Engineer: An arginine flanked by a lysine and another arginine marks a strongly basic loop on our target, a site-specific DNA-methyltransferase (adenine-specific).

The target sequence is: MAMANLPHFIQYQGSKRNLAKHILQLFPKKFSRLVEPFAGTAAISVATSASQITQSFWLNDLNKPLIELLELSIERPDEIADFYLKLWNEQHTNSVAHYFEVRSKFNETNDPRLFLYLLARCVKGSVRYNSEGLFNQSPDKRRKGTRPETMRKNIAGVSSLLKGKCKFTSLDYREVLEQVQEGDFIYMDPPYQGVCGNRDSRYLSGINFDDFVLALERLNRKVAAFAISYDGKLGNKAFGKVLPERLNLKRIEIEVGRSSQSTLLGKEETTIESLYLSPSLSTSLTNTEICDFKYIGKKPKQLTLLEKHGEFAAATR

The starting minibinder is: MIKELEREFEVFINKYQDEAEAFVAKVEGLLSEEQREALEDFFYEIQQEMYDKFDEFIAEVKKSQ

A model of the two together, with the target as the first chain:
Amino acid sequence: MAMANLPHFIQYQGSKRNLAKHILQLFPKKFSRLVEPFAGTAAISVATSASQITQSFWLNDLNKPLIELLELSIERPDEIADFYLKLWNEQHTNSVAHYFEVRSKFNETNDPRLFLYLLARCVKGSVRYNSEGLFNQSPDKRRKGTRPETMRKNIAGVSSLLKGKCKFTSLDYREVLEQVQEGDFIYMDPPYQGVCGNRDSRYLSGINFDDFVLALERLNRKVAAFAISYDGKLGNKAFGKVLPERLNLKRIEIEVGRSSQSTLLGKEETTIESLYLSPSLSTSLTNTEICDFKYIGKKPKQLTLLEKHGEFAAATR
Amino acid sequence: MIKELEREFEVFINKYQDEAEAFVAKVEGLLSEEQREALEDFFYEIQQEMYDKFDEFIAEVKKSQ
């Protein structure tokens, strides 16, 4: 099934895996290459390839072990799956001690193959870095990580969609944006920045807000087509700083659902995320397309071609 | 000094995680699966807050050096 069960092989903070198919509805209908300056797990590129919108990708992330892990997994899936099998099997006598040994080696070497194991074993599948950039998340002490046969299947799934189609870099995002070409569409999911520039432990490094705004102004002068997932809130608590109105971006708020904790406790708190569209992209979209996006998960069954039987669902699902 | 503080905090966090898991195991018979998962999430969120606060503390110690 095209969009409903997109392959993934790691959990990573900031991943748009669950929103990817909805975000793609706002992409241009035609472009040559998808550029992700903050690729993360490349969830948007995986979804874009599965939807056959483009077959050319530039995946960039300043987190070098992460982008190297993506490259190994996409281009040499069996090699990294074999390495994961070995590491996973070595944990059988004391999985907690093994995790700490692998974490120590990863912090020493930055080996992306060790990183894959840590991502599979860390508690709640959530990454954490200390202020020195060392991975310091605690292990999941109850679970042993994704089984090797499942990991191989997941890696092969991502590889089948992206192998031979990607340029991989670990550059500052500004260098990527300076190199974008006509026909590129740019999707950005940068790390959130606190009001005072406070470090976010979920990300290896943050970005400077004023520098990012400057980069977006330059991108607008190129009349580039781009979209950004940036700020949001949970209940009344904001995360990320709202981008300035002088950028002339179309901002769309998306209700993404409630946390399991909030739901259990009877709270009505929802997560709201913001998507910003470049002027060139927002003028090419109808009000109906933008409206449909805002109501993810709340859309009445008879409203769209997406809910009609068979013929149109495959193009967007 | 900072490295020793970080080592001791790791020891503390590992013990906290063990105690939280032991508590969940002790009471899980009183809970639905959804409630058990929410309690696990509760202790996880506290653990992340302790890391965040400890990182802030270390940053202040570094400034005073």

Analyst: That is target Arg142, and the binder meets its loop with two helices. All structures and binding outcomes here are computational estimates, and none has been measured.

Engineer: The first round is Phe42Trp in binder helix 2, where the phenylalanine grazes target Gln261. True or false: it costs some predicted binding.

Analyst: False; predicted binding is retained. Tryptophan also only brushes Gln261, so this position probably contributes little. The starting design remains our baseline, the design each change is made on.

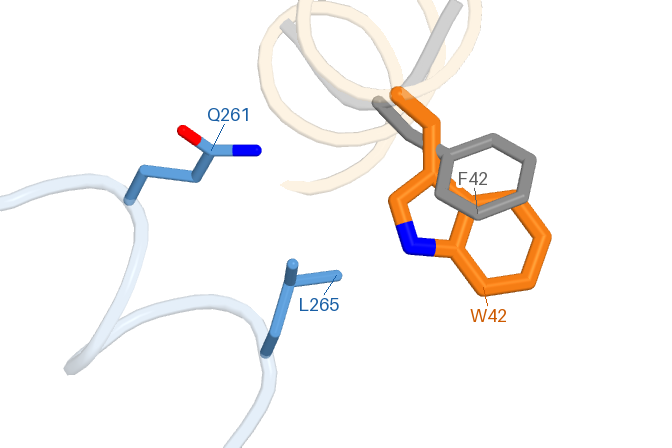
Phe42Trp, with the old side chain gray, the new one orange, and target Gln261 and Leu265 blue. Throughout, dashed lines are the polar contacts of just the one model drawn; the text follows the consensus of the predictions, so the two can differ.

Engineer: Glu10Met, in helix 1, replaces a glutamate salt-bridged to target Arg103. Is the variant predicted to bind less or more avidly?

Analyst: Far less avidly in the prediction, with no reliable placement on the target. Methionine cannot pair with arginine's charge, which suggests that the bridge is an anchor. Glu10 stays.

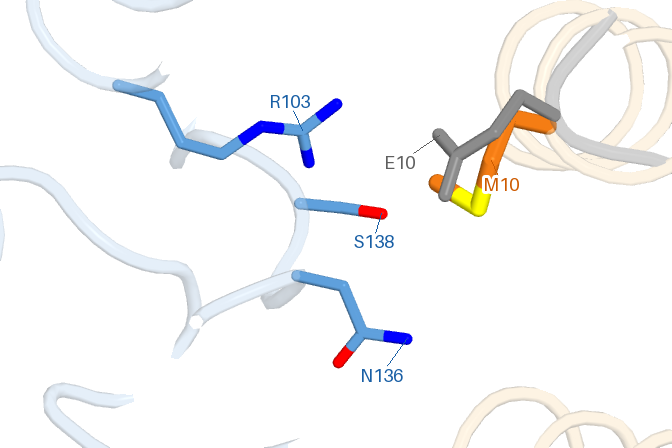
Glu10Met laid onto the earlier design's pose, with target Arg103, Asn136 and Ser138.

Engineer: Glu21Leu replaces a helix 1 glutamate that skims target Lys141 and Arg142. Does the modelled variant bind more tightly than the baseline?

Analyst: Yes, it is predicted to, and it becomes the baseline. Leucine rests against Lys141, plausibly exploiting the hydrocarbon stem beneath its charge. The pose also shifts, and binder Glu6 gains hydrogen bonds to target Ser131 while some other polar contacts go, so the benefit may not be wholly local.

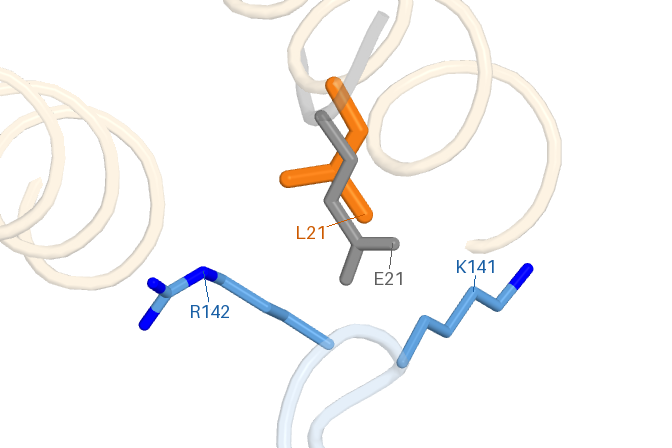
Glu21Leu with target Lys141 and Arg142.

Engineer: Suppose we introduce Glu6Thr and Glu40Gln. In helix 1, Glu6 touches target Asn130 and bonds to Ser131; in helix 2, Glu40 bridges to target Arg142. What happens to binding?

Analyst: Predicted binding decreases, so neither is kept. In a shifted pose, threonine finds no lasting partner, while glutamine hydrogen-bonds to Arg142 without a charge pair. Either loss could be responsible.

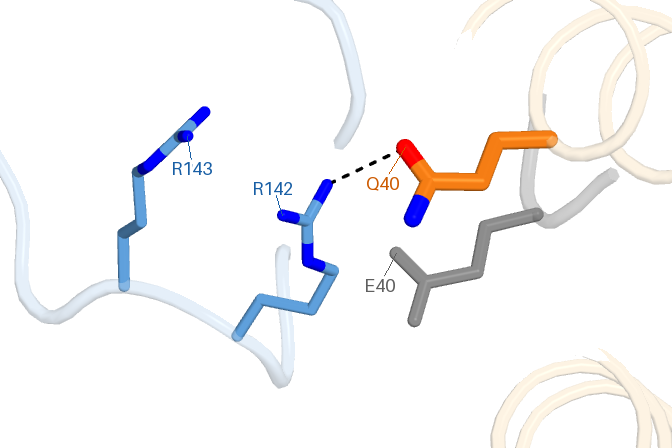
Glu40Gln with target Arg142 and Arg143.

Engineer: Asn14Ile replaces a helix 1 asparagine hydrogen-bonded to target Lys141. Which binds more tightly, variant or baseline?

Analyst: The baseline, by a wide predicted margin. Isoleucine lies against target Phe100 and Pro139, but the Lys141 bonds go, the pose moves, and binder Glu6 loses target Ser131. A branched, nonpolar side chain may seat the helix poorly here.

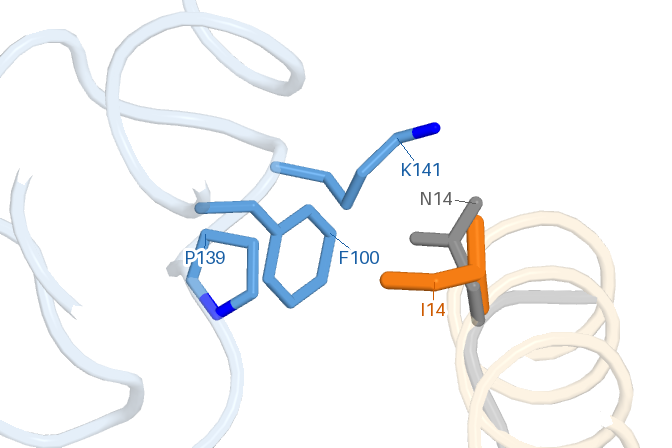
Asn14Ile, with the old binder laid onto the new pose, and target Phe100, Pro139 and Lys141.

Engineer: Binder Asp41, in helix 2, forms a salt bridge with target Arg143. If we make Asp41Tyr, do we lose predicted affinity?

Analyst: No, computed affinity is kept, and the baseline stands. Tyrosine settles against target Lys124, Gln261 and Leu305, perhaps trading the charge pair for packing of similar worth.

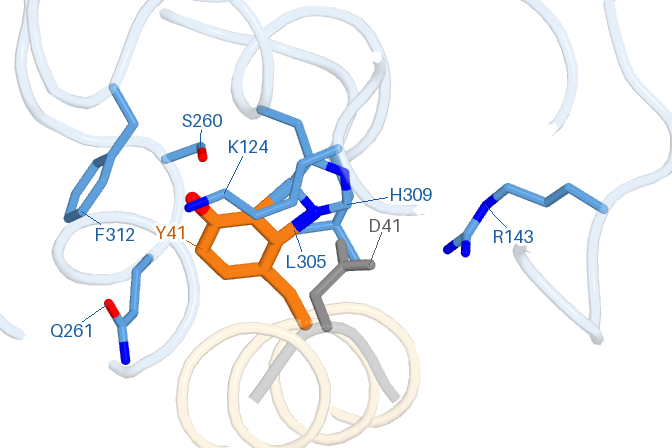
Asp41Tyr with target residues including Lys124, Arg143, Gln261 and Leu305.

Engineer: Next come Glu40Ile and Gln48Leu, both in helix 2. Glu40 pairs with target Arg142; Gln48 touches target Val123 and hydrogen-bonds to Arg128 and Gln137. True or false: the pair costs some predicted binding.

Analyst: False; modelled binding holds level, and neither is carried forward. Isoleucine leans on target Arg142, and leucine on target Val123, Lys124 and Ser126. Nonpolar contact may offset the missing polar bonds.

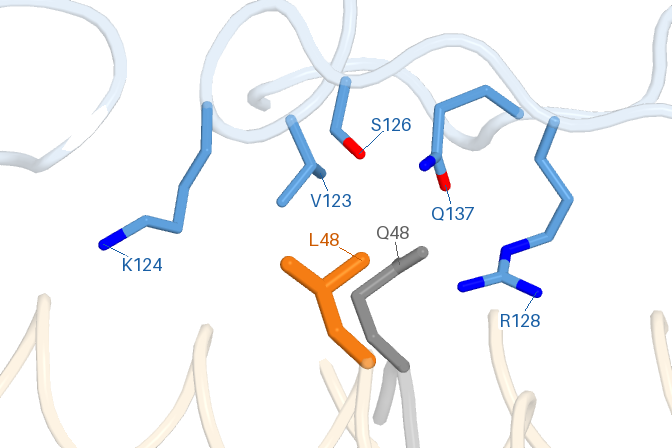
Gln48Leu with target Val123, Lys124, Ser126, Arg128 and Gln137.

Engineer: Take Ile13Tyr with Glu37Ala. Ile13, in helix 1, just reaches target Ser138, and Glu37, in helix 2, bridges to target Arg142. Is predicted binding less or more avid?

Analyst: Far less avid as computed, with no dependable pose, so both are dropped. Tyrosine may crowd the interface, and alanine gives up a charge pair, but their effects cannot be separated.

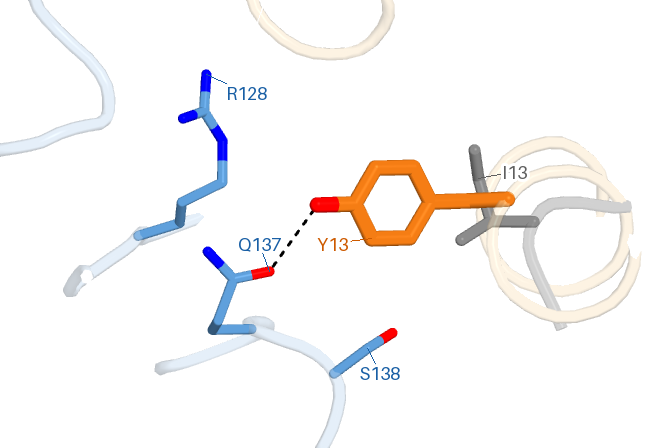
Ile13Tyr with target Arg128, Gln137 and Ser138.

Engineer: Now Gln17Trp with Ile58Asn. Gln17, in helix 1, bonds to the backbone of target Pro139 and rests on Lys141; Ile58, in helix 2, grazes target Ser131. Does this variant bind more tightly in the model?

Analyst: No, it is predicted to bind far less tightly, and the baseline stays. No convincing arrangement emerges. Tryptophan might not fit where glutamine meets the backbone, or asparagine might destabilize its helix.

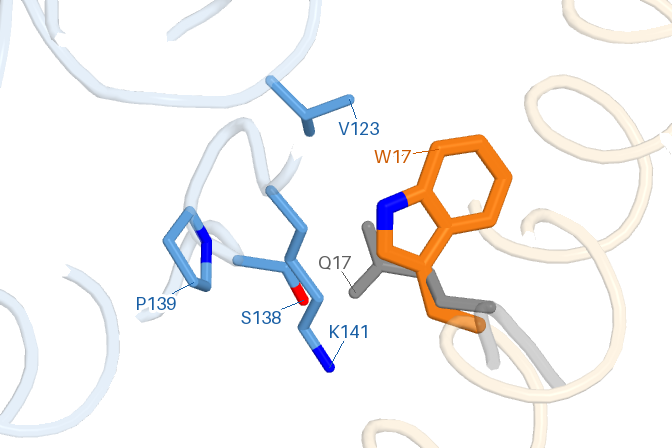
Gln17Trp with target Val123, Ser138, Pro139 and Lys141.

Engineer: Suppose Gln48Leu comes alone, replacing the amide that bonds to target Arg128 and Gln137. What happens to binding?

Analyst: Predicted binding stays put, as does the baseline. Leucine contacts target Val123 and Lys124, so those hydrogen bonds seem replaceable. Since the result is similar with or without Glu40Ile, that change looks roughly neutral too.

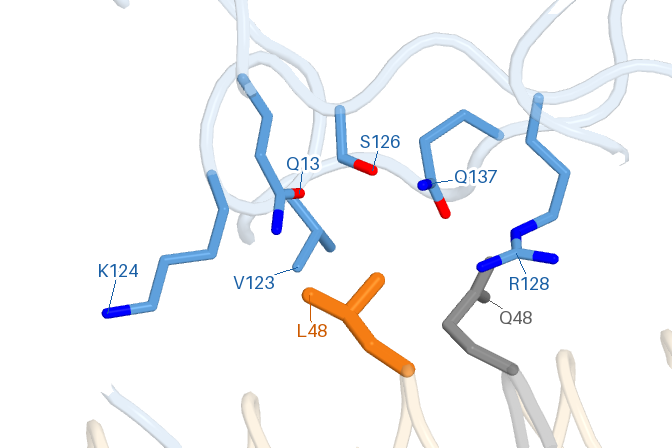
Gln48Leu with target residues including Val123, Lys124, Arg128 and Gln137.

Engineer: Glu37Tyr and Gln47Asn alter helix 2, where Glu37 pairs with target Arg142 and Gln47 hydrogen-bonds to target Ser138. Which binds more tightly, variant or baseline?

Analyst: Neither; the predictions look equivalent, so the baseline remains. Both new side chains make only glancing contact, suggesting that neither original bond is essential.

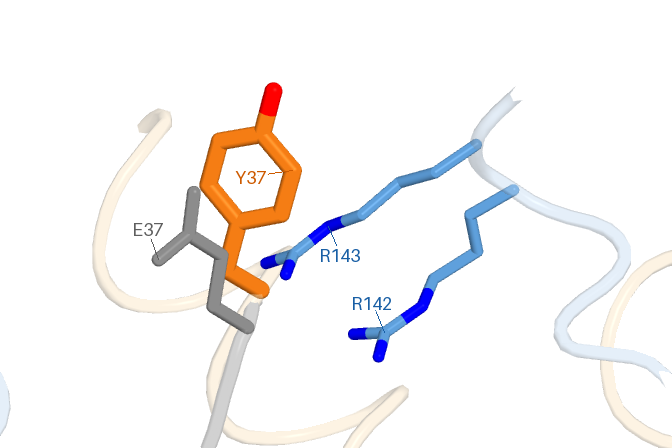
Glu37Tyr with target Arg142 and Arg143.

Engineer: Binder Glu45, in helix 2, has no consistent target partner. If we make Glu45Asp, does predicted affinity fall?

Analyst: No, we gain predicted affinity, and this becomes the baseline. Aspartate forms a salt bridge with target Lys124; its shorter, less flexible side chain probably holds the same charge in a better place. Binder Gln17 also gains a bond to the backbone of target Lys141, and binder Leu21 reaches target Arg142.

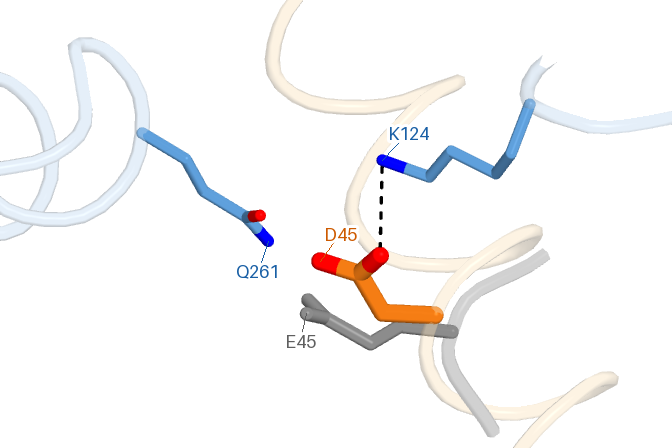
Glu45Asp with target Lys124 and Gln261.

Engineer: Glu6Gln alters the glutamate bonded to the backbone and side chain of target Ser131. True or false: it costs some predicted binding.

Analyst: True, modelled binding weakens, so Glu6 stays. Glutamine merely skirts target Asn130, Ser131 and Glu132. As the two side chains are similar in size, the likely difference is that a carboxylate accepts hydrogen bonds more strongly.

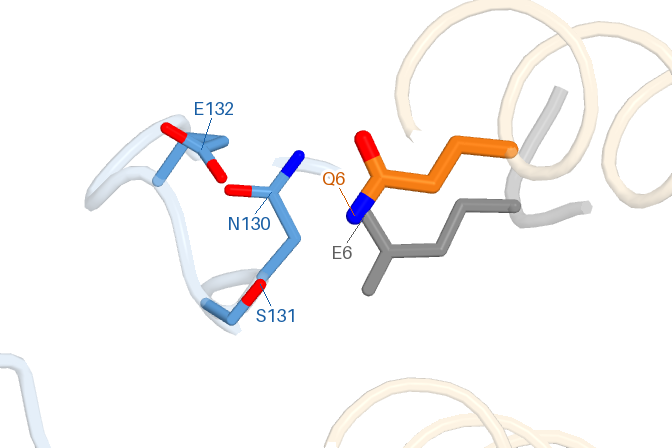
Glu6Gln with target Asn130, Ser131 and Glu132.

Engineer: Consider Ala25Asp with Glu40Ile. Ala25, in helix 1, makes no sustained target contact, while Glu40 now bridges to target Arg142 and Arg143. Is the variant expected to bind less or more avidly?

Analyst: More avidly, by prediction, and both changes enter the baseline. Asp25 pairs with target Arg142 while Ile40 lies against it, and binder Glu37 picks up target Arg143. The earlier neutrality of Glu40Ile points toward Asp25, but the two may cooperate, one supplying charge and the other packing.

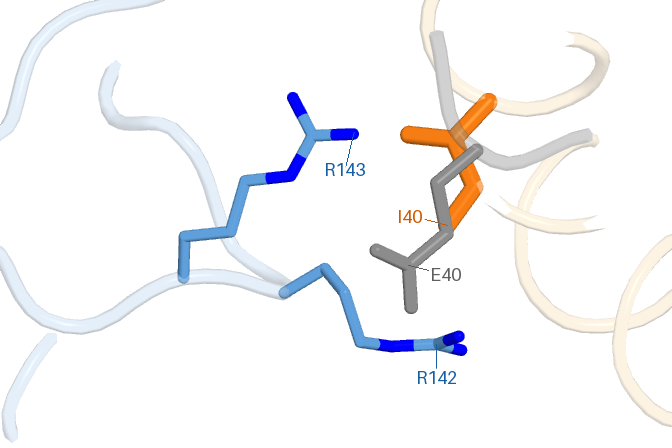
Glu40Ile with target Arg142 and Arg143.

Engineer: Gln48Phe replaces the glutamine that still touches target Val123 and bonds to Arg128 and Gln137. Does the modelled variant bind more tightly?

Analyst: No, less tightly in the prediction, so Gln48 stays. Phenylalanine contacts target Val123, Lys124 and Ser126, but binder Tyr51 loses its hydrogen bonds to target Asn136 and Ser138. Since leucine is tolerated, the ring's bulk is a likelier cause than lost polarity.

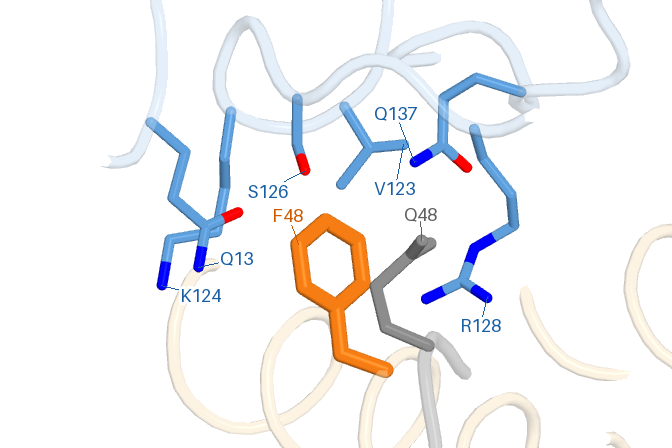
Gln48Phe with target residues including Val123, Lys124, Ser126 and Arg128.

Engineer: Suppose we introduce Leu21Glu, where leucine lies against target Lys141 and Arg142. What happens to binding?

Analyst: Computed binding decreases, and Leu21 is kept. Glutamate maintains the packing and even bridges to Arg142, but it sits near the negative charge of target Asp140. Repulsion and the cost of stripping water from a carboxylate may outweigh the bridge.

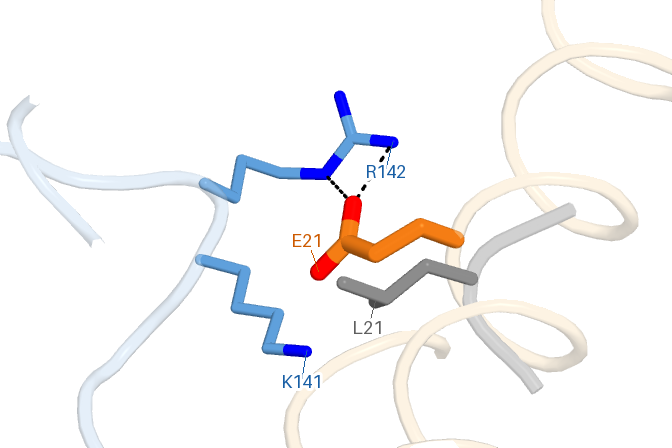
Leu21Glu with target Lys141 and Arg142.

Engineer: Take Asn14Phe with Asp41Glu. Asn14 has a backbone hydrogen bond to target Lys141, and Asp41 pairs with target Arg143. Which binds more tightly, variant or baseline?

Analyst: The baseline is predicted to, by far. Phenylalanine keeps the backbone bond and contacts target Val96 and Phe100, while glutamate pairs with target Lys124. However, the pose shifts, and binder Asp25 and Glu37 lose their respective bridges to target Arg142 and Arg143, with Glu37 moving to Arg142. The echo of Asn14Ile casts suspicion on position 14, though Asp41Glu may contribute.

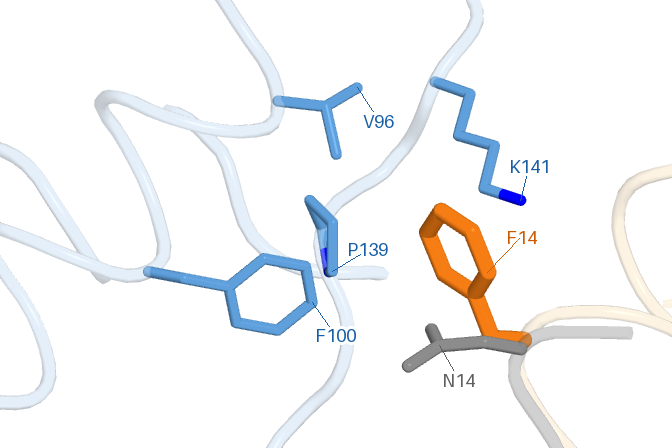
Asn14Phe with target Val96, Phe100, Pro139 and Lys141.

Engineer: Which design ranks highest overall?

Analyst: The one carrying Glu21Leu, Ala25Asp, Glu40Ile and Glu45Asp. It is predicted to bind far better than the start, with a confidently modelled interface.

Its sequence is: MIKELEREFEVFINKYQDEALAFVDKVEGLLSEEQREALIDFFYDIQQEMYDKFDEFIAEVKKSQ

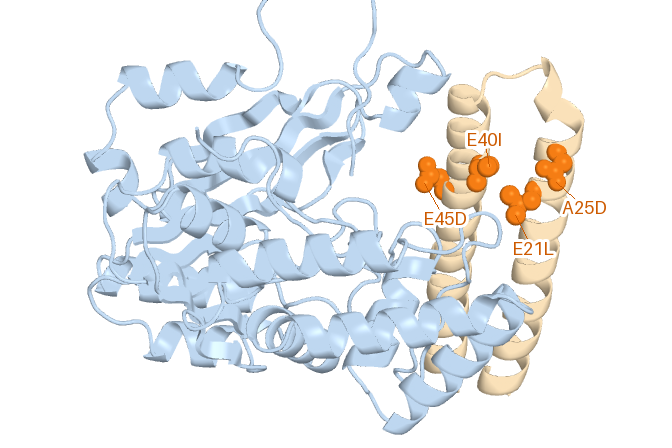
The final complex, with the target pale blue, the binder pale orange, and side chains that differ from the start as orange spheres.

Engineer: So what does this target want from a binder?

Analyst: The predictions favor well-placed acids facing its basic residues: binder Glu10 at target Arg103, Asp45 at Lys124, and probably Asp25 at Arg142. They also favor binder Glu6 bonding to target Ser131, leucine at binder position 21 along target Lys141 and Arg142, and the small, polar Asn14.

Binder Gln17 and Tyr51 bond to the target's loop backbone, binder Asp18 pairs with target Lys141, and binder Asp52 and Asp55 pair with target Arg128, though no round isolates their worth. Binder positions 37, 40, 41, 42, 47 and 48 each tolerate at least one substitution.

The predictions argue against removing the charge at binder positions 6 or 10, or placing an acid at 21, a larger hydrophobic residue at 14 or phenylalanine at 48. Added packing appears to help only when the surrounding polar contacts can accommodate it.